# Mutating a minibinder against an ACT domain-containing protein

The target is an ACT domain-containing protein from a Phycisphaerales bacterium.

Target sequence: MDAERMTEFSVYLADRPGELAAVLAAASSAGVHMQAVAVAGMNGRGLVRLIGQPTETLRETLDRLNESGVGPIVETEVVAVSTAERPNAFRDVAERFATENVNILHAYMAPGTNSTGTPNGRPDAPIPAQPPRCIFRVEDVEKAVETIAALA

Starting minibinder: NPPLTKEELRKQKRLRKGIRHALSEGLEKVAQDPSAVKDTADLIKDLLEFIKEAGLPEGMVKDAIEAMREEIEKYRDKLSDEALKIYYDALESV

Modelled complex:
């Protein structure tokens, strides 16, 4: 089973209406295709986890927003595993991580995307389809990748 | 210790800026309205949890906590001793 390493951006948002929408709009306007958006609450304040392509464009967008007062922002490496060919991948990986003492800090599912959209600013540039994935944030990425690779 | 890479410096600067902005907003509220002391204490705890769960290098974690301490210190003359104790105690609880 193959793991894909991806960059996850965690953004701490002020408790104001529309903060998430403004972040997503800025990313879309910059040409970012969001692959995952996960929202977690922290005592009534918003924590959002973002994965998008191109990763550098998302980073630049978030840096610009940070200069205007958004954040704090942290980026971390996560591992992603497709569920298109193995529907129980989330369970199987979680069970093997427990056996191998790979500590999971957080995890979530990311839906697949269709290839029918047109990216902002370039109507002739197709957006590639993305498979559905499970996303794992782990303490030891190298060990997680090795553990996943050993799964049949 | 080796110098930080360009990417590490950028990430550190971004983290410090976000922390200072969020915390200064909360501290300014307390300076104007002491009833907000608990809300800002909760903000400090949220920011510490955010930093702790980010899995950052130890040096960046220490730097982020120091940024929070520096921001609180800027408000020393505007906050009561009780509020300051609450905030410094929150930082030490991590």
């Amino acid at each position: 089973m193959d793991a894909e390493r991806m960059t996850e951006f965690s953004v701490y948002l002020a408790d104001r209406p529309g903060e998430l929408a403004a972040v997503l709009a800025a990313a879309s306007s910059a040409g970012v295709h969001m692959q995952a958006v996960a929202v977690a609450g922290m005592n009534g304040r918003g924590l959002v986890r973002l994965i998008g392509q191109p990763t550098e464009t998302l980073r630049e967008t978030l840096d610009r927003l940070n200069e205007s007062g958004v954040g704090p922002i942290v980026e971390t490496e996560v591992v992603a595993v497709s569920t298109a060919e193995r529907p129980n991948a989330f369970r199987d990986v979680a069970e093997r991580f427990a056996t191998e003492n790979v500590n999971i800090l957080h995890a979530y599912m990311a839906p697949g995307t269709n290839s029918t959209g047109t990216p902002n600013g370039r109507p002739d540039a197709p957006i590639p389809a993305q498979p559905p994935r499970c996303i794992f944030r782990v303490e030891d990425v190298e060990k997680a990748v090795e553990t996943i690779a050993a799964l049949a | 210790n080796p110098p930080l890479t360009k990417e590490e410096l950028r990430k550190q600067k971004r983290l410090r800026k976000g922390i200072r902005h969020a915390l200064s907003e909360g501290l300014e509220k307390v300076a104007q309205d002491p009833s907000a002391v608990k809300d800002t204490a909760d903000l400090i705890k949220d920011l510490l949890e955010f930093i702790k769960e980010a899995g950052l290098p130890e040096g960046m974690v220490k730097d982020a906590i120091e940024a929070m301490r520096e921001e609180i210190e800027k408000y020393r003359d505007k906050l009561s001793d009780e509020a300051l104790k609450i905030y410094y105690d929150a930082l030490e609880s991590v």

All structures and binding outcomes here are computed predictions that only experiments could confirm.

## F50I

What if the binder's F50, which lies on helix 2 against target S10, Y12, L47, P72, I73 and V74, becomes isoleucine?

The model sees about the same chance of binding, so the starting sequence remains the working design. I50 keeps only target Y12 and L47, suggesting that the ring is dispensable.

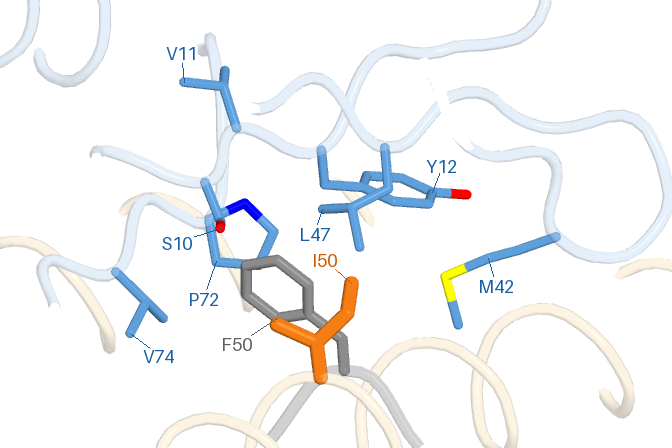
F50I, with the old side chain gray, the new one orange, and target residues including Y12, L47 and P72 blue. Dashes in these pictures mark polar contacts in a single prediction; the text goes by what most predictions agree on, which may be fewer bonds.

## K17R

On helix 1, binder K17 forms a salt bridge with target E67. How does arginine compare?

It is expected to help, and K17R joins the working design. R17 loses the bridge but still touches E67 and hydrogen-bonds to target N66, which may explain the gain.

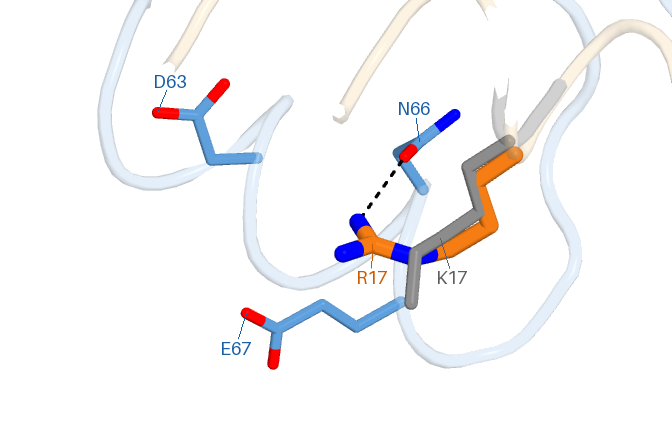
K17R beside target D63, N66 and E67.

## F50L

What does leucine do in place of binder F50, against the target strands carrying Y12 and P72?

The design is more likely to bind, by the model, and F50L is kept. L50 rests on target P72 and V74, while binder E53 gains a salt bridge to target R49. Leucine's shape may suit this surface better than a ring or a beta-branched isoleucine.

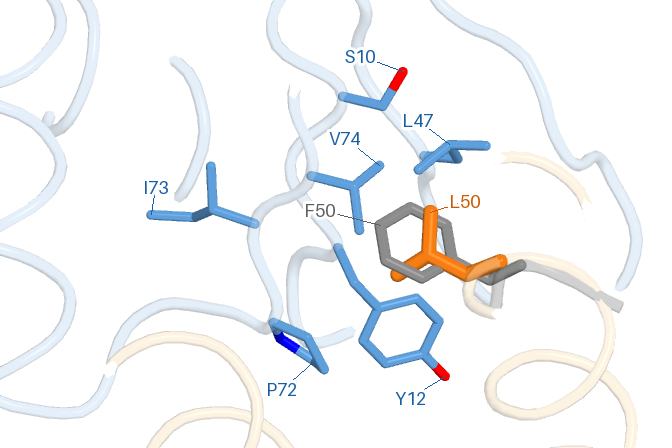
F50L among target Y12, L47, P72 and V74.

## R14T and E53Q

Binder R14, on helix 1, forms salt bridges with target D63 and E75, and binder E53, on helix 2, with target R49. What if they become threonine and glutamine?

The pair is expected to hurt and is dropped. T14 hydrogen-bonds to D63 and Q53 keeps a backbone hydrogen bond to target R137, but those bridges vanish. Either mutation could be responsible.

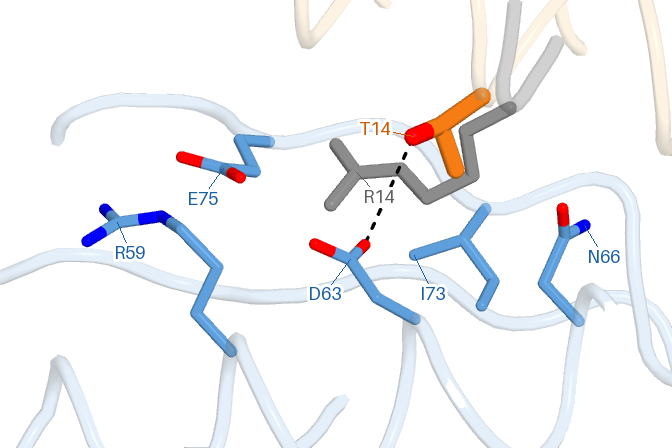
R14T near target D63, N66 and E75.

## K74A

Binder K74, on helix 3, has no lasting contact with the target. What happens with alanine?

No real change is expected, and K74 stays. Alanine makes no steady contact either, which probably explains the result.

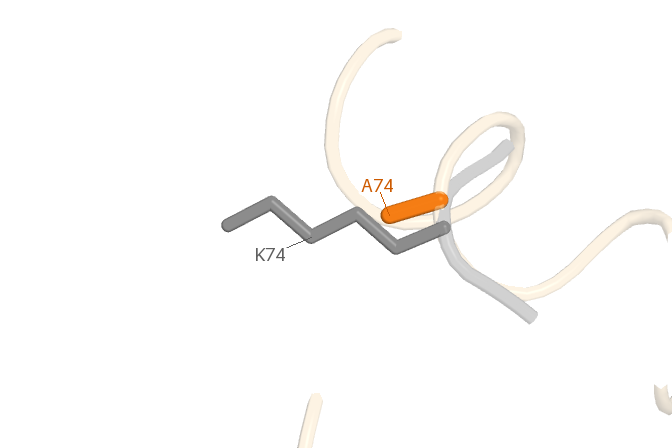
K74A, with no target residue close enough to draw.

## R14H and H21Y

What if binder R14, paired with target D63 and E75, becomes histidine, while binder H21, touching target G69 from helix 1, becomes tyrosine?

By the model, binding is less likely, so neither is kept. Y21 still touches G69, whereas H14 meets target D63 and N66 without salt bridges. Lost charge pairing is a plausible cause, though this step does not isolate it.

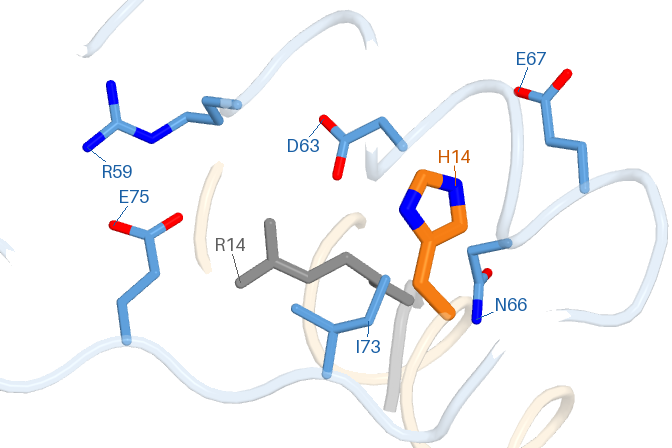
R14H with target D63, N66 and E75.

## R17E

Binder R17 hydrogen-bonds to target N66 and leans on E67. How does glutamate fare there?

The reversal is expected to hurt, and arginine stays. E17 only grazes N66, and nearby target E67 and D63 may repel its negative charge.

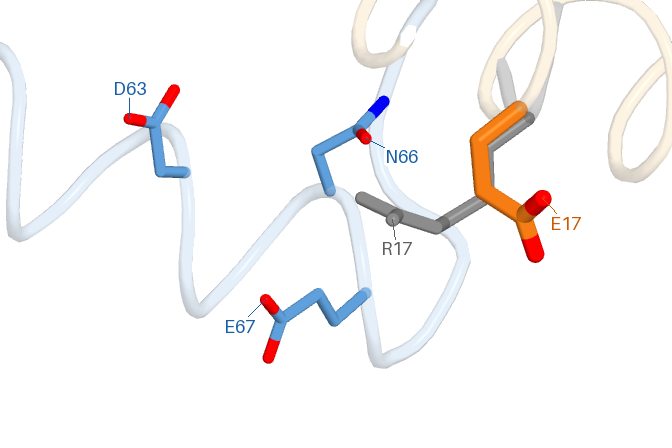
R17E near target D63, N66 and E67.

## G18Q

Binder G18, on helix 1, lightly brushes target N66, G71 and P72. What does glutamine do here?

It makes the design far less likely to bind, by the model, and is discarded. Q18 hydrogen-bonds to target N66 and the I73 backbone, but binder R14 loses its hold on N66. The added side chain probably crowds a close approach.

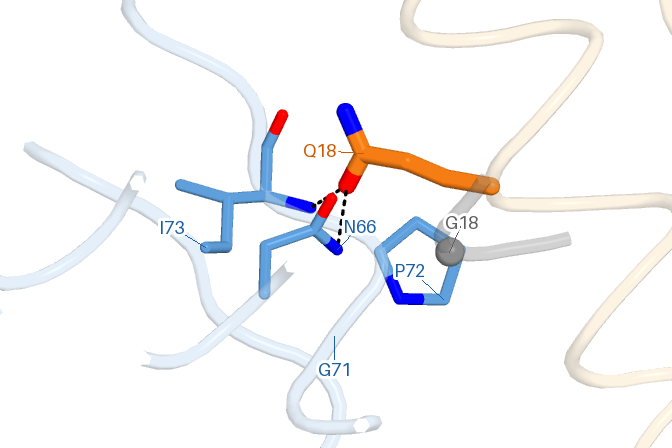
G18Q among target N66, G71, P72 and I73.

## E7D and L43F

Binder E7, on helix 1, pairs with target R59 but sits near the like-charged E75. Binder L43, on helix 2, touches target Y12 and R45. What if they become aspartate and phenylalanine?

Together they are expected to help greatly, and both enter the working design. D7 has no steady contact, while F43 keeps leucine's partners and adds target M42 and P72. Broader packing, relief of repulsion, or both may account for the gain.

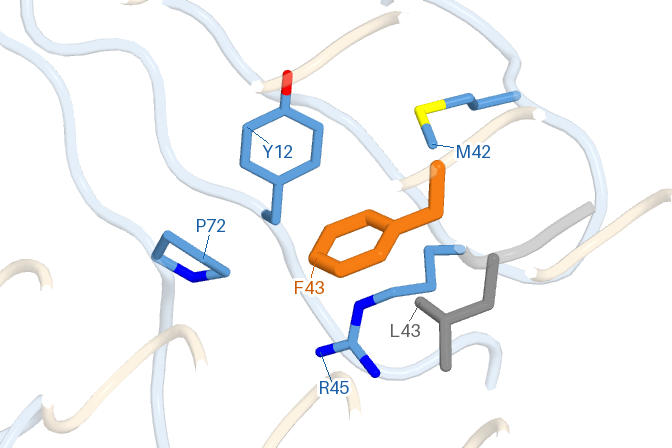
L43F with target Y12, M42, R45 and P72.

## G26E

Binder G26, on helix 1, makes no consistent target contact. What comes of placing glutamate there?

Binding becomes less likely, by the model, so glycine remains. E26 forms a salt bridge with target R45, but binder F43 loses target P72 and binder D39 loses target N43. The new bridge may come at the cost of better packing.

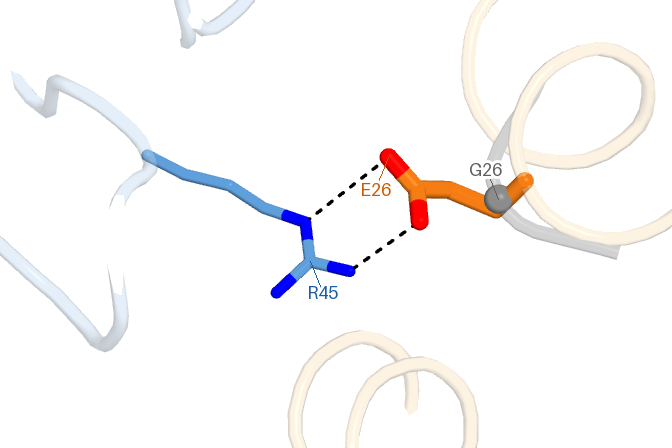
G26E beside target R45.

## A22I

Binder A22, on helix 1, rests against target R45. How does isoleucine do in its place?

It is expected to hurt badly and is set aside. I22 touches target P72 instead, and binder E25 loses its salt bridge to R45. The extra bulk seems to disturb the arrangement around that arginine.

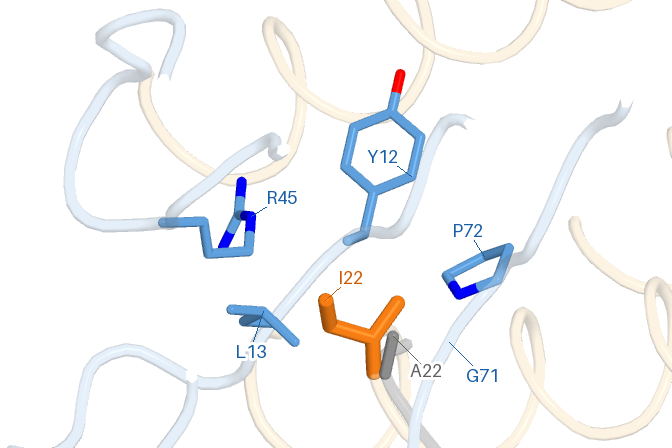
A22I near target Y12, R45 and P72.

## A22Q

And if binder A22, next to target R45, becomes glutamine?

The model rates this design less likely to bind, and alanine stays. Q22 touches target Y12 and P72 and hydrogen-bonds to R45 and the G71 backbone, yet binder E25 again loses its bridge to R45. Size, more than polarity, appears to be the problem.

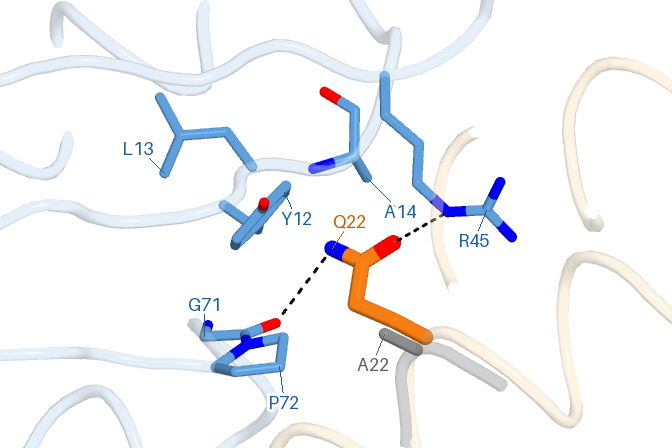
A22Q with target Y12, R45, G71 and P72.

## G18I

What about isoleucine at binder G18, which just skims target N66, G71 and P72?

This mutation is expected to hurt severely and is not kept. No reliable bound arrangement is predicted, so there are no contacts to interpret. As with glutamine, lack of room is the likely reason.

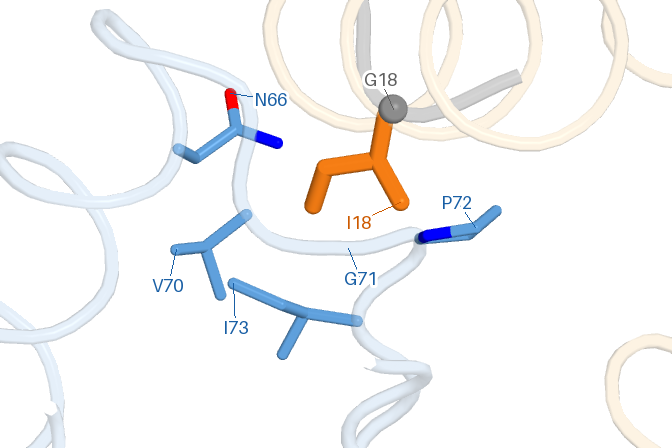
G18I laid onto the earlier design's pose, near target N66, G71 and P72.

## R17K

Binder R17 contacts target N66 and E67. What does returning to lysine do now?

The design is about as likely to bind, by the model, and R17 stays. K17 trades the N66 hydrogen bond for a salt bridge with E67. Arginine's earlier advantage may depend on the surrounding sequence, though the contacts do not show why.

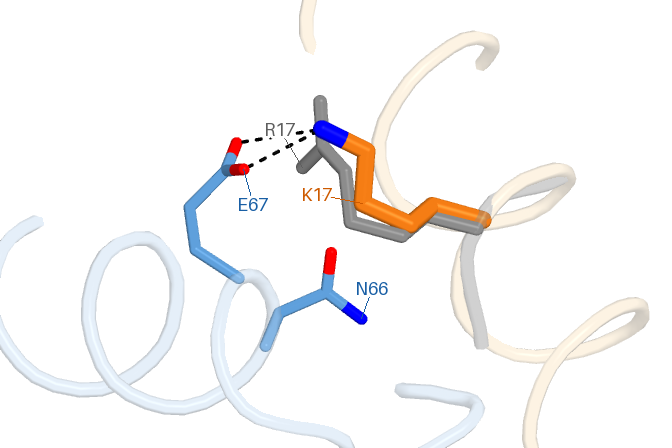
R17K beside target N66 and E67.

## H21F

Binder H21 lies against G69 in a target loop. How does phenylalanine compare?

It is expected neither to help nor to hurt, so histidine remains. F21 touches the same glycine, suggesting that either ring can serve.

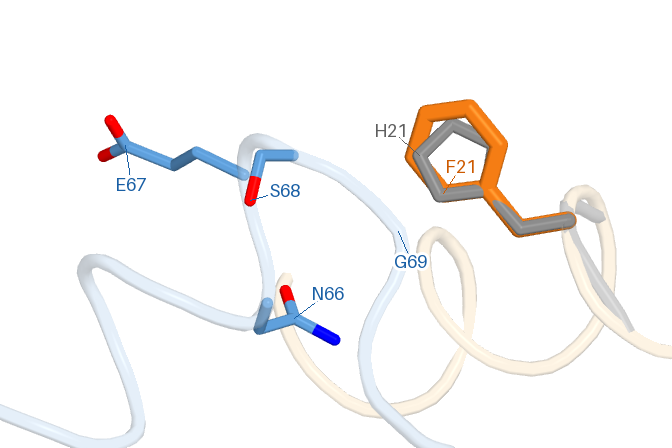
H21F near target E67, S68 and G69.

## R14M and G26E

Binder R14 pairs with target D63 and E75, while binder G26 has no steady partner. What if they become methionine and glutamate?

By the model, binding is far less likely, and both are dropped. M14 still touches target D63, N66 and I73 but forms no salt bridges. E26 pairs with target R45, which binder E25 no longer bridges. G26E alone carries a smaller penalty, so losing arginine's charge probably adds to the damage.

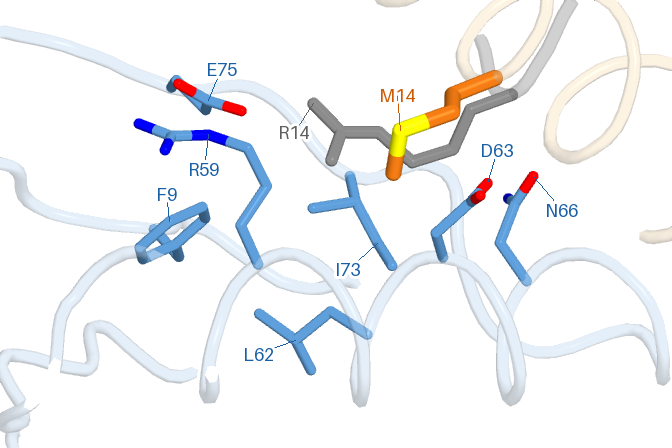
R14M among target D63, N66, I73 and E75.

## The resulting design

The best design carries E7D, K17R, L43F and F50L, and by the model it is far more likely to bind than the starting one.

Final sequence: NPPLTKDELRKQKRLRRGIRHALSEGLEKVAQDPSAVKDTADFIKDLLELIKEAGLPEGMVKDAIEAMREEIEKYRDKLSDEALKIYYDALESV

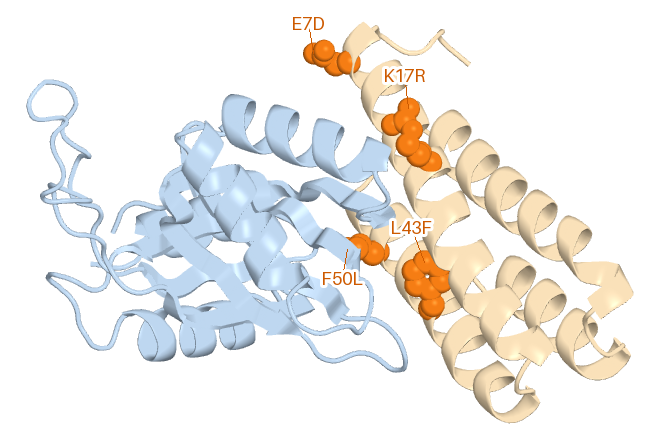
The final complex, with the target pale blue, the binder pale orange and the mutated side chains as orange spheres.

## What does this target want from a binder?

Along binder helix 1, the predictions favor positive side chains facing the target's acidic patch. Binder R10 pairs with target E56 and D63, binder K11 with target E75, and binder R14 with target D63 and E75. Every design that replaces R14 fares worse, although each carries another mutation too. Binder position 17 suits arginine or, in the final setting, lysine, but not glutamate. Position 21 accepts histidine or phenylalanine, and binder E25 supplies a negative partner for target R16 and R45.

Along helix 2, they favor hydrophobic side chains, with binder F43, L47 and L50 covering the target surface around Y12, P72 and V74. F43 shares its credit with E7D. Beside this patch, binder E53 pairs with target R137.

The predictions also favor keeping binder G18 and A22 small and avoiding glutamate at position 26. Larger side chains there can add hydrogen bonds or a salt bridge and still make binding less likely, apparently by disrupting their neighbors' contacts.